Engineer: Which surface of the target, a DUF86 domain-containing protein, does this antibody Fv cover?

Analyst: A patch made of loop and neighbouring helix. Structures and binding outcomes alike are computed here, and none comes from an assay.

Engineer: The target is: MFLGLFGGNKSSERGRRATTGFLKPYDKARITSEWGRIEQLVSAGSPSAIKEAVLAADKLLDYALAQISSGETMGERLKNSFSAFPRDVYQGLWDAHKARNAMVHEINYDLSVLMAKEVLGKFKRGFMALGASLSN

The starting Fv, numbered sequentially along each chain, is: VH: EVQLVESGGGLVQPGGSLRLSCAASGFTLSGYLMVWVRQAPGKGLEWVAFIFLYDGDTYYADTMKGRFTISRDNSKNTLYLQMNSLRAEDTAVYYCTRHDNAPFGFDVWGQGTLVTVSS VL: DIQMTQSPSSLSASVGDRVTITCSASSSVLNLYWYQQKPGKSPKPWIYRASNLDSGVPSRFSGSGSGTDFTLTISSLQPEDFATYYCQHDSPKSFTFGQGTKVEIK

A model of the two together, with the target as the first chain:
């Protein structure tokens, strides 16, 4: 319940901005910068660097989705963003997020450099669909 | 050939119930966001309900909430709309449509099925 | 939810005329779609992402606009273009159509 008079308590203030659905130039530039760092982690090739790269990409997507959609969780924000992505890109983002969850929650789950590049490719296409300029 | 075919429309009295079906062919229904859209005679298009492709969560326009239930049967590749407590203002052609995300939006529509609610 | 207002609600025009239809949103929209509907038929996808023609749409159609104000233009109206045109946008948990613009023969 919302008591707008006494607090100006518009539950929509936070939600309204998120539901209008596009990235600002600052957000695009931040994504481009952070992506470069993620790629360097993968190039290092160690299991810990690869894990860090996938975690960073997932968190960067969560940041991006928080700018364009509502939701308390990454999964909810991703669900609410279906119209921001082509269907194949969107399916890839769901798969990449699931791979990140498996990596975090399943003991002995290991992600090879090749698998990490595939997962990161899915995140990358998502960021490009949101208008970020990512080379390659 | 990608196709949606609605059925189950007809004449019903106020307070009555009706179940609409939408048979999908040429694609797997569960891979798409599926939506019911209606159009009252001489009026515009209005979304009614949709079912989300990944978790099957359902969403309803405020005026239908509590009265209508969207569902799907993946084994029959069929979408349903159960309509209860029907009112005269529910009289419309009901379309089944799929949403192909950005950039294409609602890319496939059925022919529609007419629901008439009158005493 | 974002309101979508089309203008005009209807218009009468002759074959060969240039026709312009507008769609205004109460706040910025990410994707704006246009659909064509003829009497007794289901809507057809017509323009996606404000300016891209769907497959099979004649080049006399164009779409423009961003943010809150969008336009569908027919450069030289043909007999088969007499229809109702709807704009539409997606919200996270809803879909909003404009009220429609009926294009009639004069």
């Amino acid at each position: 319940m919302f008591l707008g008079l006494f607090g100006g308590n518009k539950s929509s203030e936070r939600g309204r901005r998120a539901t209008t659905g596009f990235l600002k130039p600052y957000d695009k530039a931040r994504i481009t910068s952070e992506w470069g760092r993620i790629e360097q982690l993968v190039s290092a090739g160690s299991p810990s660097a690869i894990k860090e790269a996938v975690l960073a990409a997932d968190k960067l997507l969560d940041y991006a989705l928080a700018q364009i959609s509502s939701g308390e969780t990454m999964g909810e924000r991703l669900k609410n963003s279906f119209s921001a992505f082509p269907r194949d890109v969107y399916q890839g983002l769901w798969d990449a997020h699931k791979a990140r969850n498996a990596m975090v929650h399943e003991i002995n789950y290991d992600l090879s450099v090749l698998m990490a590049k595939e997962v990161l490719g899915k995140f990358k296409r998502g960021f490009m669909a949101l208008g970020a300029s990512l080379s390659n | 050939e990608v196709q949606l075919v609605e059925s189950g429309g007809g004449l019903v009295q106020p307070g009555g119930s009706l179940r609409l079906s939408c048979a999908a062919s040429g694609f797997t229904l569960s891979g798409y966001l599926m939506v019911w859209v209606r159009q009252a005679p001489g009026k515009g298009l209005e979304w009614v309900a949709f079912i989300f492709l990944y978790d099957g969560d359902t969403y309803y326009a405020d005026t239908m909430k509590g009265r209508f239930t969207i569902s799907r049967d993946n084994s029959k590749n069929t979408l349903y709309l159960q309509m209860n407590s029907l009112r005269a203002e529910d009289t419309a052609v009901y379309y089944c449509t799929r949403h192909d995300n950005a950039p294409f939006g609602f890319d496939v529509w059925g022919q529609g099925t007419l629901v008439t609610v009158s005493s | 939810d974002i309101q979508m207002t089309q203008s005009p609600s209807s218009l009468s025009a002759s074959v060969g005329d240039r026709v312009t239809i507008t769609c205004s949103a109460s706040s910025s929209v990410l994707n704006l779609y246009w659909y064509q509907q003829k009497p007794g038929k289901s809507p057809k996808p017509w323009i996606y992402r404000a300016s891209n023609l769907d497959s099979g749409v004649p080049s006399r159609f164009s779409g423009s606009g961003s943010g809150t104000d969008f336009t569908l233009t027919i450069s030289s109206l043909q007999p088969e273009d007499f229809a109702t045109y709807y704009c539409q946008h997606d919200s996270p948990k809803s879909f909003t159509f404009g009220q429609g613009t009926k294009v009639e023969i004069k």

Is it a worse binder after heavy G31->R/heavy A102->I/light L30->T?

Analyst: Yes, it is predicted to bind worse. These replacements in CDR-H1, H3 and L1 all leave us without contacts to compare, because neither design is placed reliably on the target. The start remains the parent, the design each variant is built on and judged against.

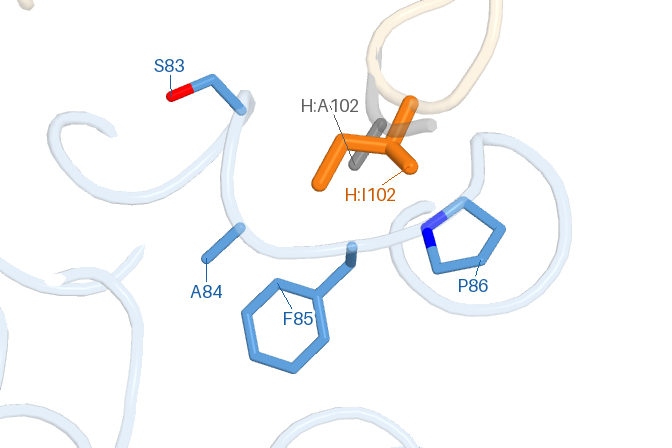
Heavy A102->I beside target S83, A84, F85 and P86, with the old side chain gray, the new one orange and target residues blue. The close-ups each come from a single predicted structure, whose polar contacts are dashed; only those that persist from model to model count as bonds in the text.

Engineer: Characterise the outcome of heavy Y32->F/light L30->A/light D90->R.

Analyst: Impaired binding, by prediction. This removes a hydroxyl in CDR-H1, shortens a side chain in L1 and reverses a charge in L3. The pose stays uncertain, so no single change can be blamed.

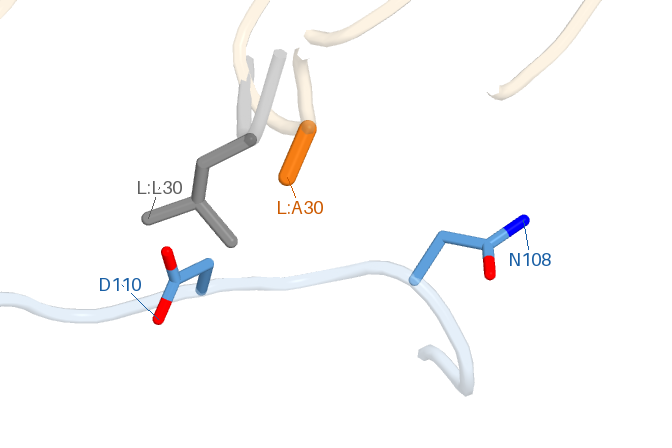
Light L30->A near target N108 and D110, with the old binder laid onto the new pose.

Engineer: Does heavy G31->S alone favour binding or disfavour it?

Analyst: It is predicted to disfavour it. Serine restricts the CDR-H1 backbone more than glycine does, but without a trustworthy pose the cause is unknown.

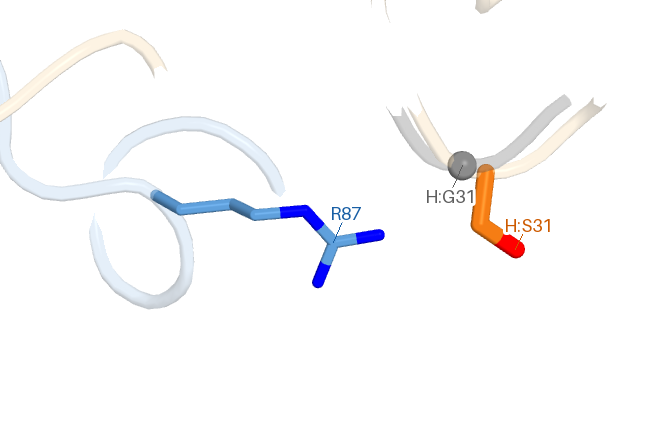
Heavy G31->S beside target R87.

Engineer: True or false: heavy N101->P would favour binding.

Analyst: False; modelled binding is worse. Proline removes an amide side chain and a backbone NH from CDR-H3, though there is still no dependable interface to explain the result.

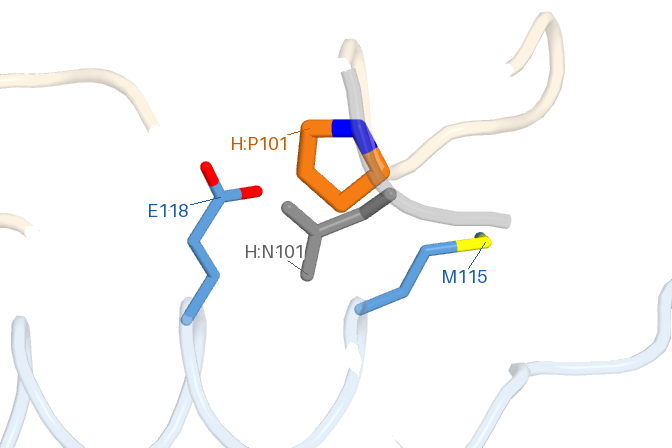
Heavy N101->P near target M115 and E118, with the old binder laid onto the new pose.

Engineer: Would heavy Y54->H make a stronger or a weaker candidate?

Analyst: A far stronger one, the predictions say. A credible pose emerges, with this CDR-H2 histidine resting against target W94. The smaller ring may fit beside the tryptophan where tyrosine does not. This variant becomes the parent.

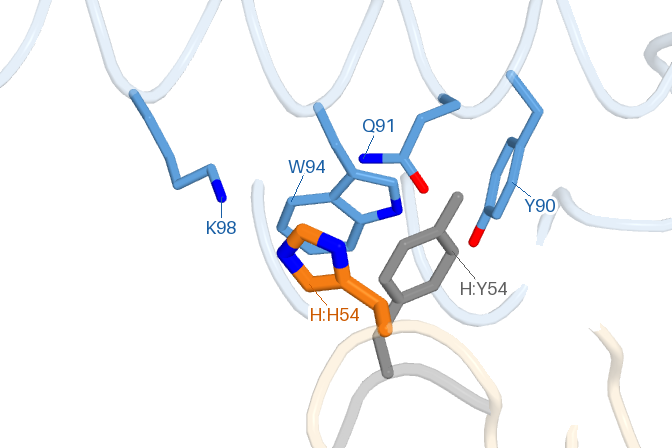
Heavy Y54->H among target Y90, Q91, W94 and K98.

Engineer: Which better describes heavy H54->F, a stronger binder than the parent or a weaker one?

Analyst: A stronger predicted binder, so it takes over as parent. Histidine touches only target W94, while phenylalanine also reaches Y90 and Q91 along the helix. Heavy F52 and D55 now lie against W94 too. I infer that this site prefers a nonpolar ring. Since the original tyrosine differs only by a hydroxyl, that group may be the obstacle.

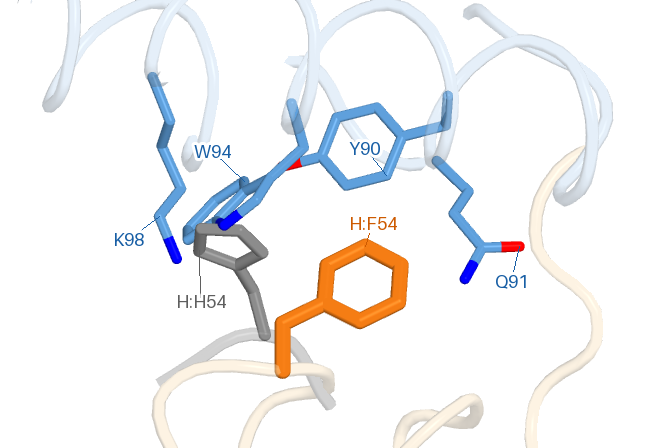
Heavy H54->F among target Y90, Q91, W94 and K98.

Engineer: Is binding worse after heavy A102->Y?

Analyst: Yes, in the model. The CDR-H3 alanine touches target F85, and their backbones share a hydrogen bond. Tyrosine spreads over target S83, F85 and P86, and light N31 gains a hydrogen bond to S83. However, the backbone bond goes, as does the salt bridge from heavy D100 to target R87. In this parent the losses may outweigh the gains, and alanine stays.

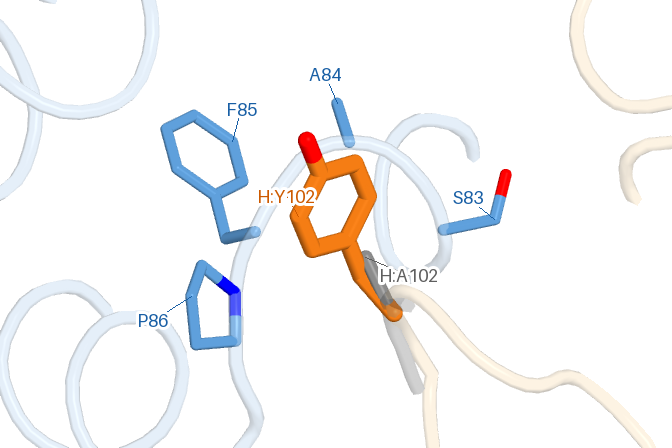
Heavy A102->Y beside target S83, A84, F85 and P86.

Engineer: How would you characterise heavy A102->M?

Analyst: Predicted binding is impaired. Methionine keeps alanine's backbone bond and contact with target F85, and adds A84 and P86. The contacts don't explain the decline, and losing that bond cannot be the general reason larger residues fare badly in this parent.

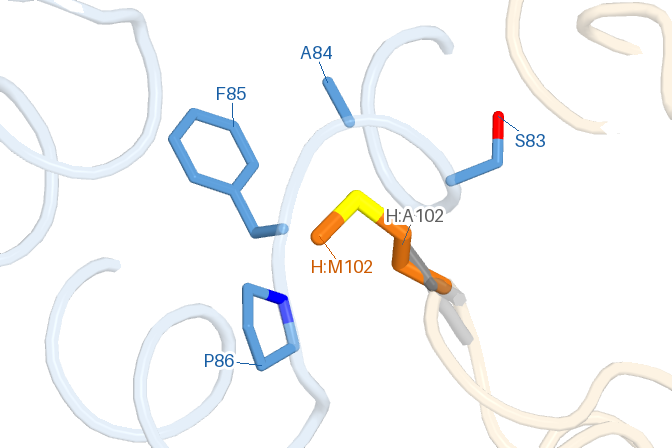
Heavy A102->M beside target S83, A84, F85 and P86.

Engineer: Does heavy L53->P/heavy A102->Y/light K93->A favour binding?

Analyst: It does, according to the prediction, and all three carry into the new parent. Heavy 53 in CDR-H2 gives up its contact with target Y90, and light 93 in CDR-L3 its hydrogen bond to target N80. Heavy Y102 covers the target loop from S83 to P86, again without the backbone bond or the heavy D100 salt bridge. Heavy F54 gains a backbone hydrogen bond to target W94, light N31 bonds to S83, and light D90 meets F82.

Tyrosine alone is unfavourable, so one or both of its companions make the difference. Proline might reshape CDR-H2 helpfully, but their effects cannot be separated.

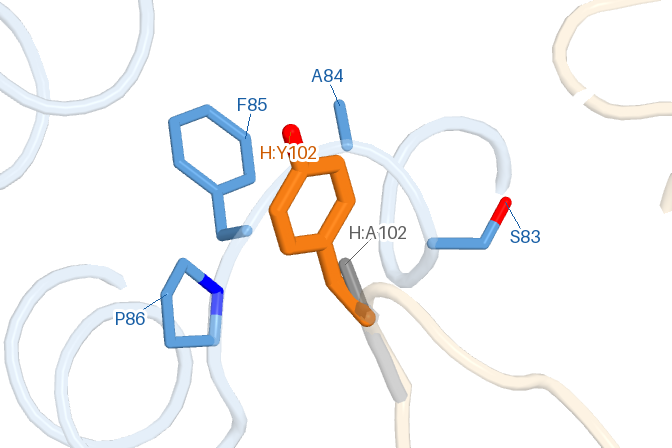
Heavy A102->Y, in the triple variant, beside target S83, A84, F85 and P86.

Engineer: True or false: heavy Y32->D/heavy N101->F/heavy Y102->S would favour binding.

Analyst: False; computed binding is far worse. Heavy 32 trades packing and a hydrogen bond with target R87 for a salt bridge. Heavy 101 loses its hydrogen bond to the target F82 backbone, instead lying against F82, R87 and Y90. Heavy S102 touches P86 and R87 and bonds to the R87 backbone, leaving S83 to F85 behind.

The pose shifts, heavy H99 and light D90 leave target F82, and light N31 loses its bond to S83. The new contacts apparently cannot make up for the loosened hold on the loop, though no one replacement can be singled out.

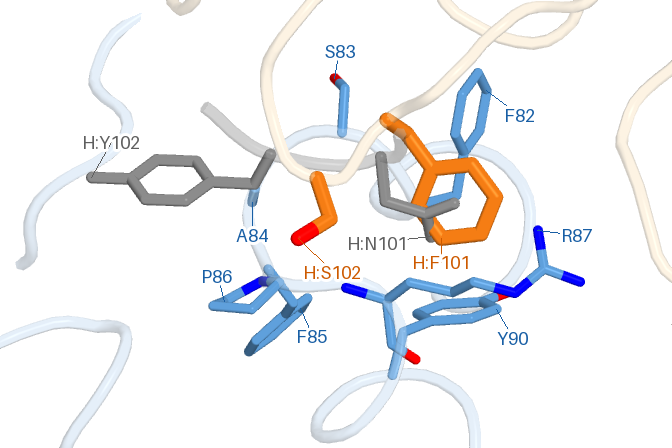
Heavy N101->F/heavy Y102->S beside target F82 through R87 and Y90.

Engineer: Is light S28->L a stronger or a weaker candidate?

Analyst: Neither; predicted binding is about the same. The CDR-L1 serine has no lasting contact, while leucine reaches target A18, outside the main patch. That peripheral touch seems to add little, and the parent is unchanged.

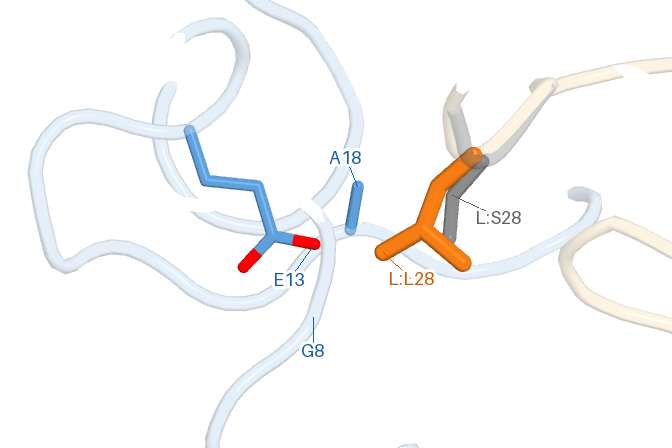
Light S28->L near target G8, E13 and A18, with the old binder laid onto the new pose.

Engineer: Is heavy F52->E better described as stronger or weaker than the parent?

Analyst: Far weaker in the model, which can no longer place the Fv with confidence. This CDR-H2 phenylalanine nestles among target K79, F82, Y90 and W94. Glutamate might seem a partner for the lysine, but it probably puts a charge in a largely aromatic hollow while removing the ring that fills it.

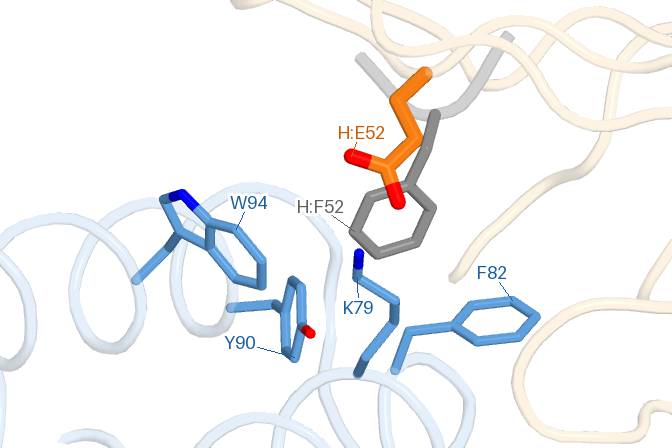
Heavy F52->E among target K79, F82, Y90 and W94, with the variant laid onto the parent's pose.

Engineer: Does the Fv bind worse after heavy Y59->L?

Analyst: Yes, it is expected to. The CDR-H2 tyrosine hydrogen-bonds to target K79, whereas leucine has no polar tip and makes no stable contact. Losing that bond is the likely cost.

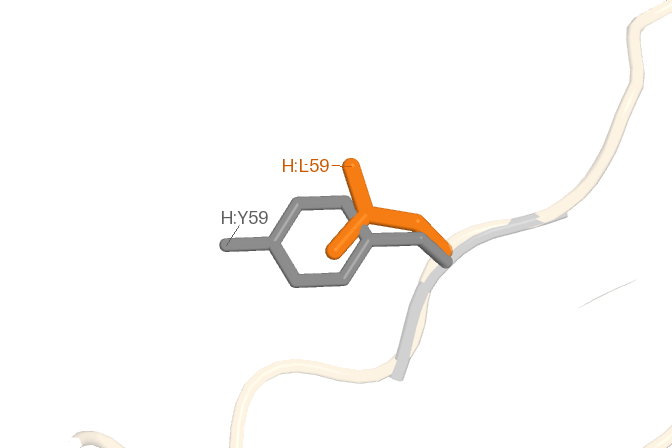
Heavy Y59->L, with the old binder laid onto the new pose and no target residue close enough to draw.

Engineer: Characterise heavy Y32->W/heavy L33->Y/heavy H99->E.

Analyst: Severely impaired predicted binding, with no reliable pose left. In the parent, heavy Y32 holds target R87, while heavy L33 and H99 both press on target F82. Larger rings and an acid may crowd or mismatch these sites, but their shares are unknown.

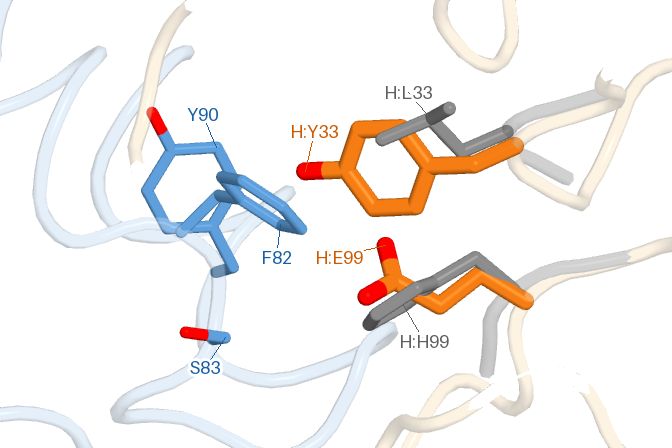
Heavy L33->Y/heavy H99->E near target F82, S83 and Y90, with the variant laid onto the parent's pose.

Engineer: Does heavy N101->S favour binding or disfavour it?

Analyst: It strongly disfavours it, by prediction. Asparagine hydrogen-bonds to the target F82 backbone and lies against R87. Serine touches F82 but bonds to the F85 backbone instead and loses R87. The amide's reach and geometry seem to matter, consistent with the poor showing of the proline and phenylalanine variants, although neither tests that cleanly.

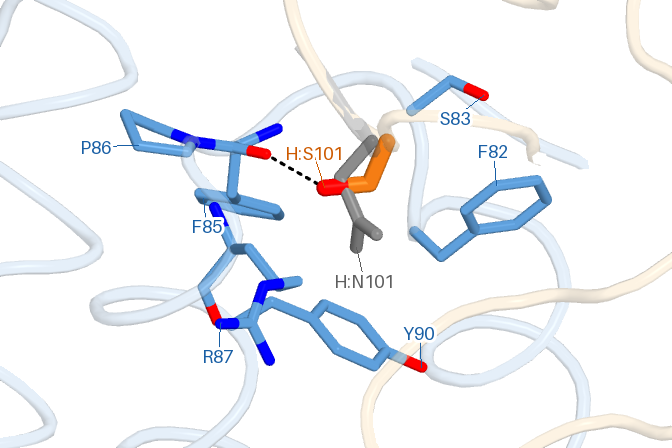
Heavy N101->S among target F82, S83, F85, P86, R87 and Y90.

Engineer: Which design is best overall?

Analyst: The one carrying heavy L53->P/heavy Y54->F/heavy A102->Y/light K93->A. It has a confident modelled interface and far better predicted binding than the start.

Its sequence is: VH: EVQLVESGGGLVQPGGSLRLSCAASGFTLSGYLMVWVRQAPGKGLEWVAFIFPFDGDTYYADTMKGRFTISRDNSKNTLYLQMNSLRAEDTAVYYCTRHDNYPFGFDVWGQGTLVTVSS VL: DIQMTQSPSSLSASVGDRVTITCSASSSVLNLYWYQQKPGKSPKPWIYRASNLDSGVPSRFSGSGSGTDFTLTISSLQPEDFATYYCQHDSPASFTFGQGTKVEIK

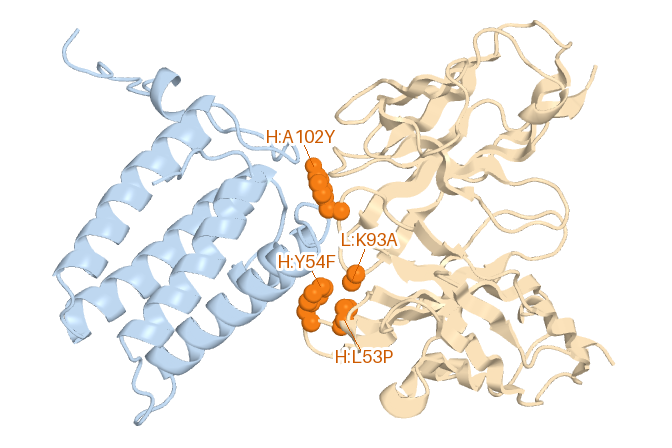
The final complex, with the target pale blue, the binder pale orange and side chains that differ from the start as orange spheres.

Engineer: What does this target want from a binder?

Analyst: The predictions favour phenylalanines at heavy 52 and 54 against target Y90 and W94. Target F82 is enclosed by heavy F52, L33 and H99 and light D90 and F95. Polar partners surround this core: heavy D55 and D57 form salt bridges with target K79, heavy Y59 hydrogen-bonds to it, heavy Y32 holds R87, and light N31 and D90 bond to S83. Heavy 101 is best left as asparagine, reaching the target F82 backbone.

Tyrosine at heavy 102 covers the target loop, but features in an improvement only alongside the heavy 53 and light 93 replacements. The predictions argue against an acid at heavy 52, tyrosine at heavy 54, leucine at heavy 59 and serine at heavy 101, and against assuming that extra contacts alone improve a design.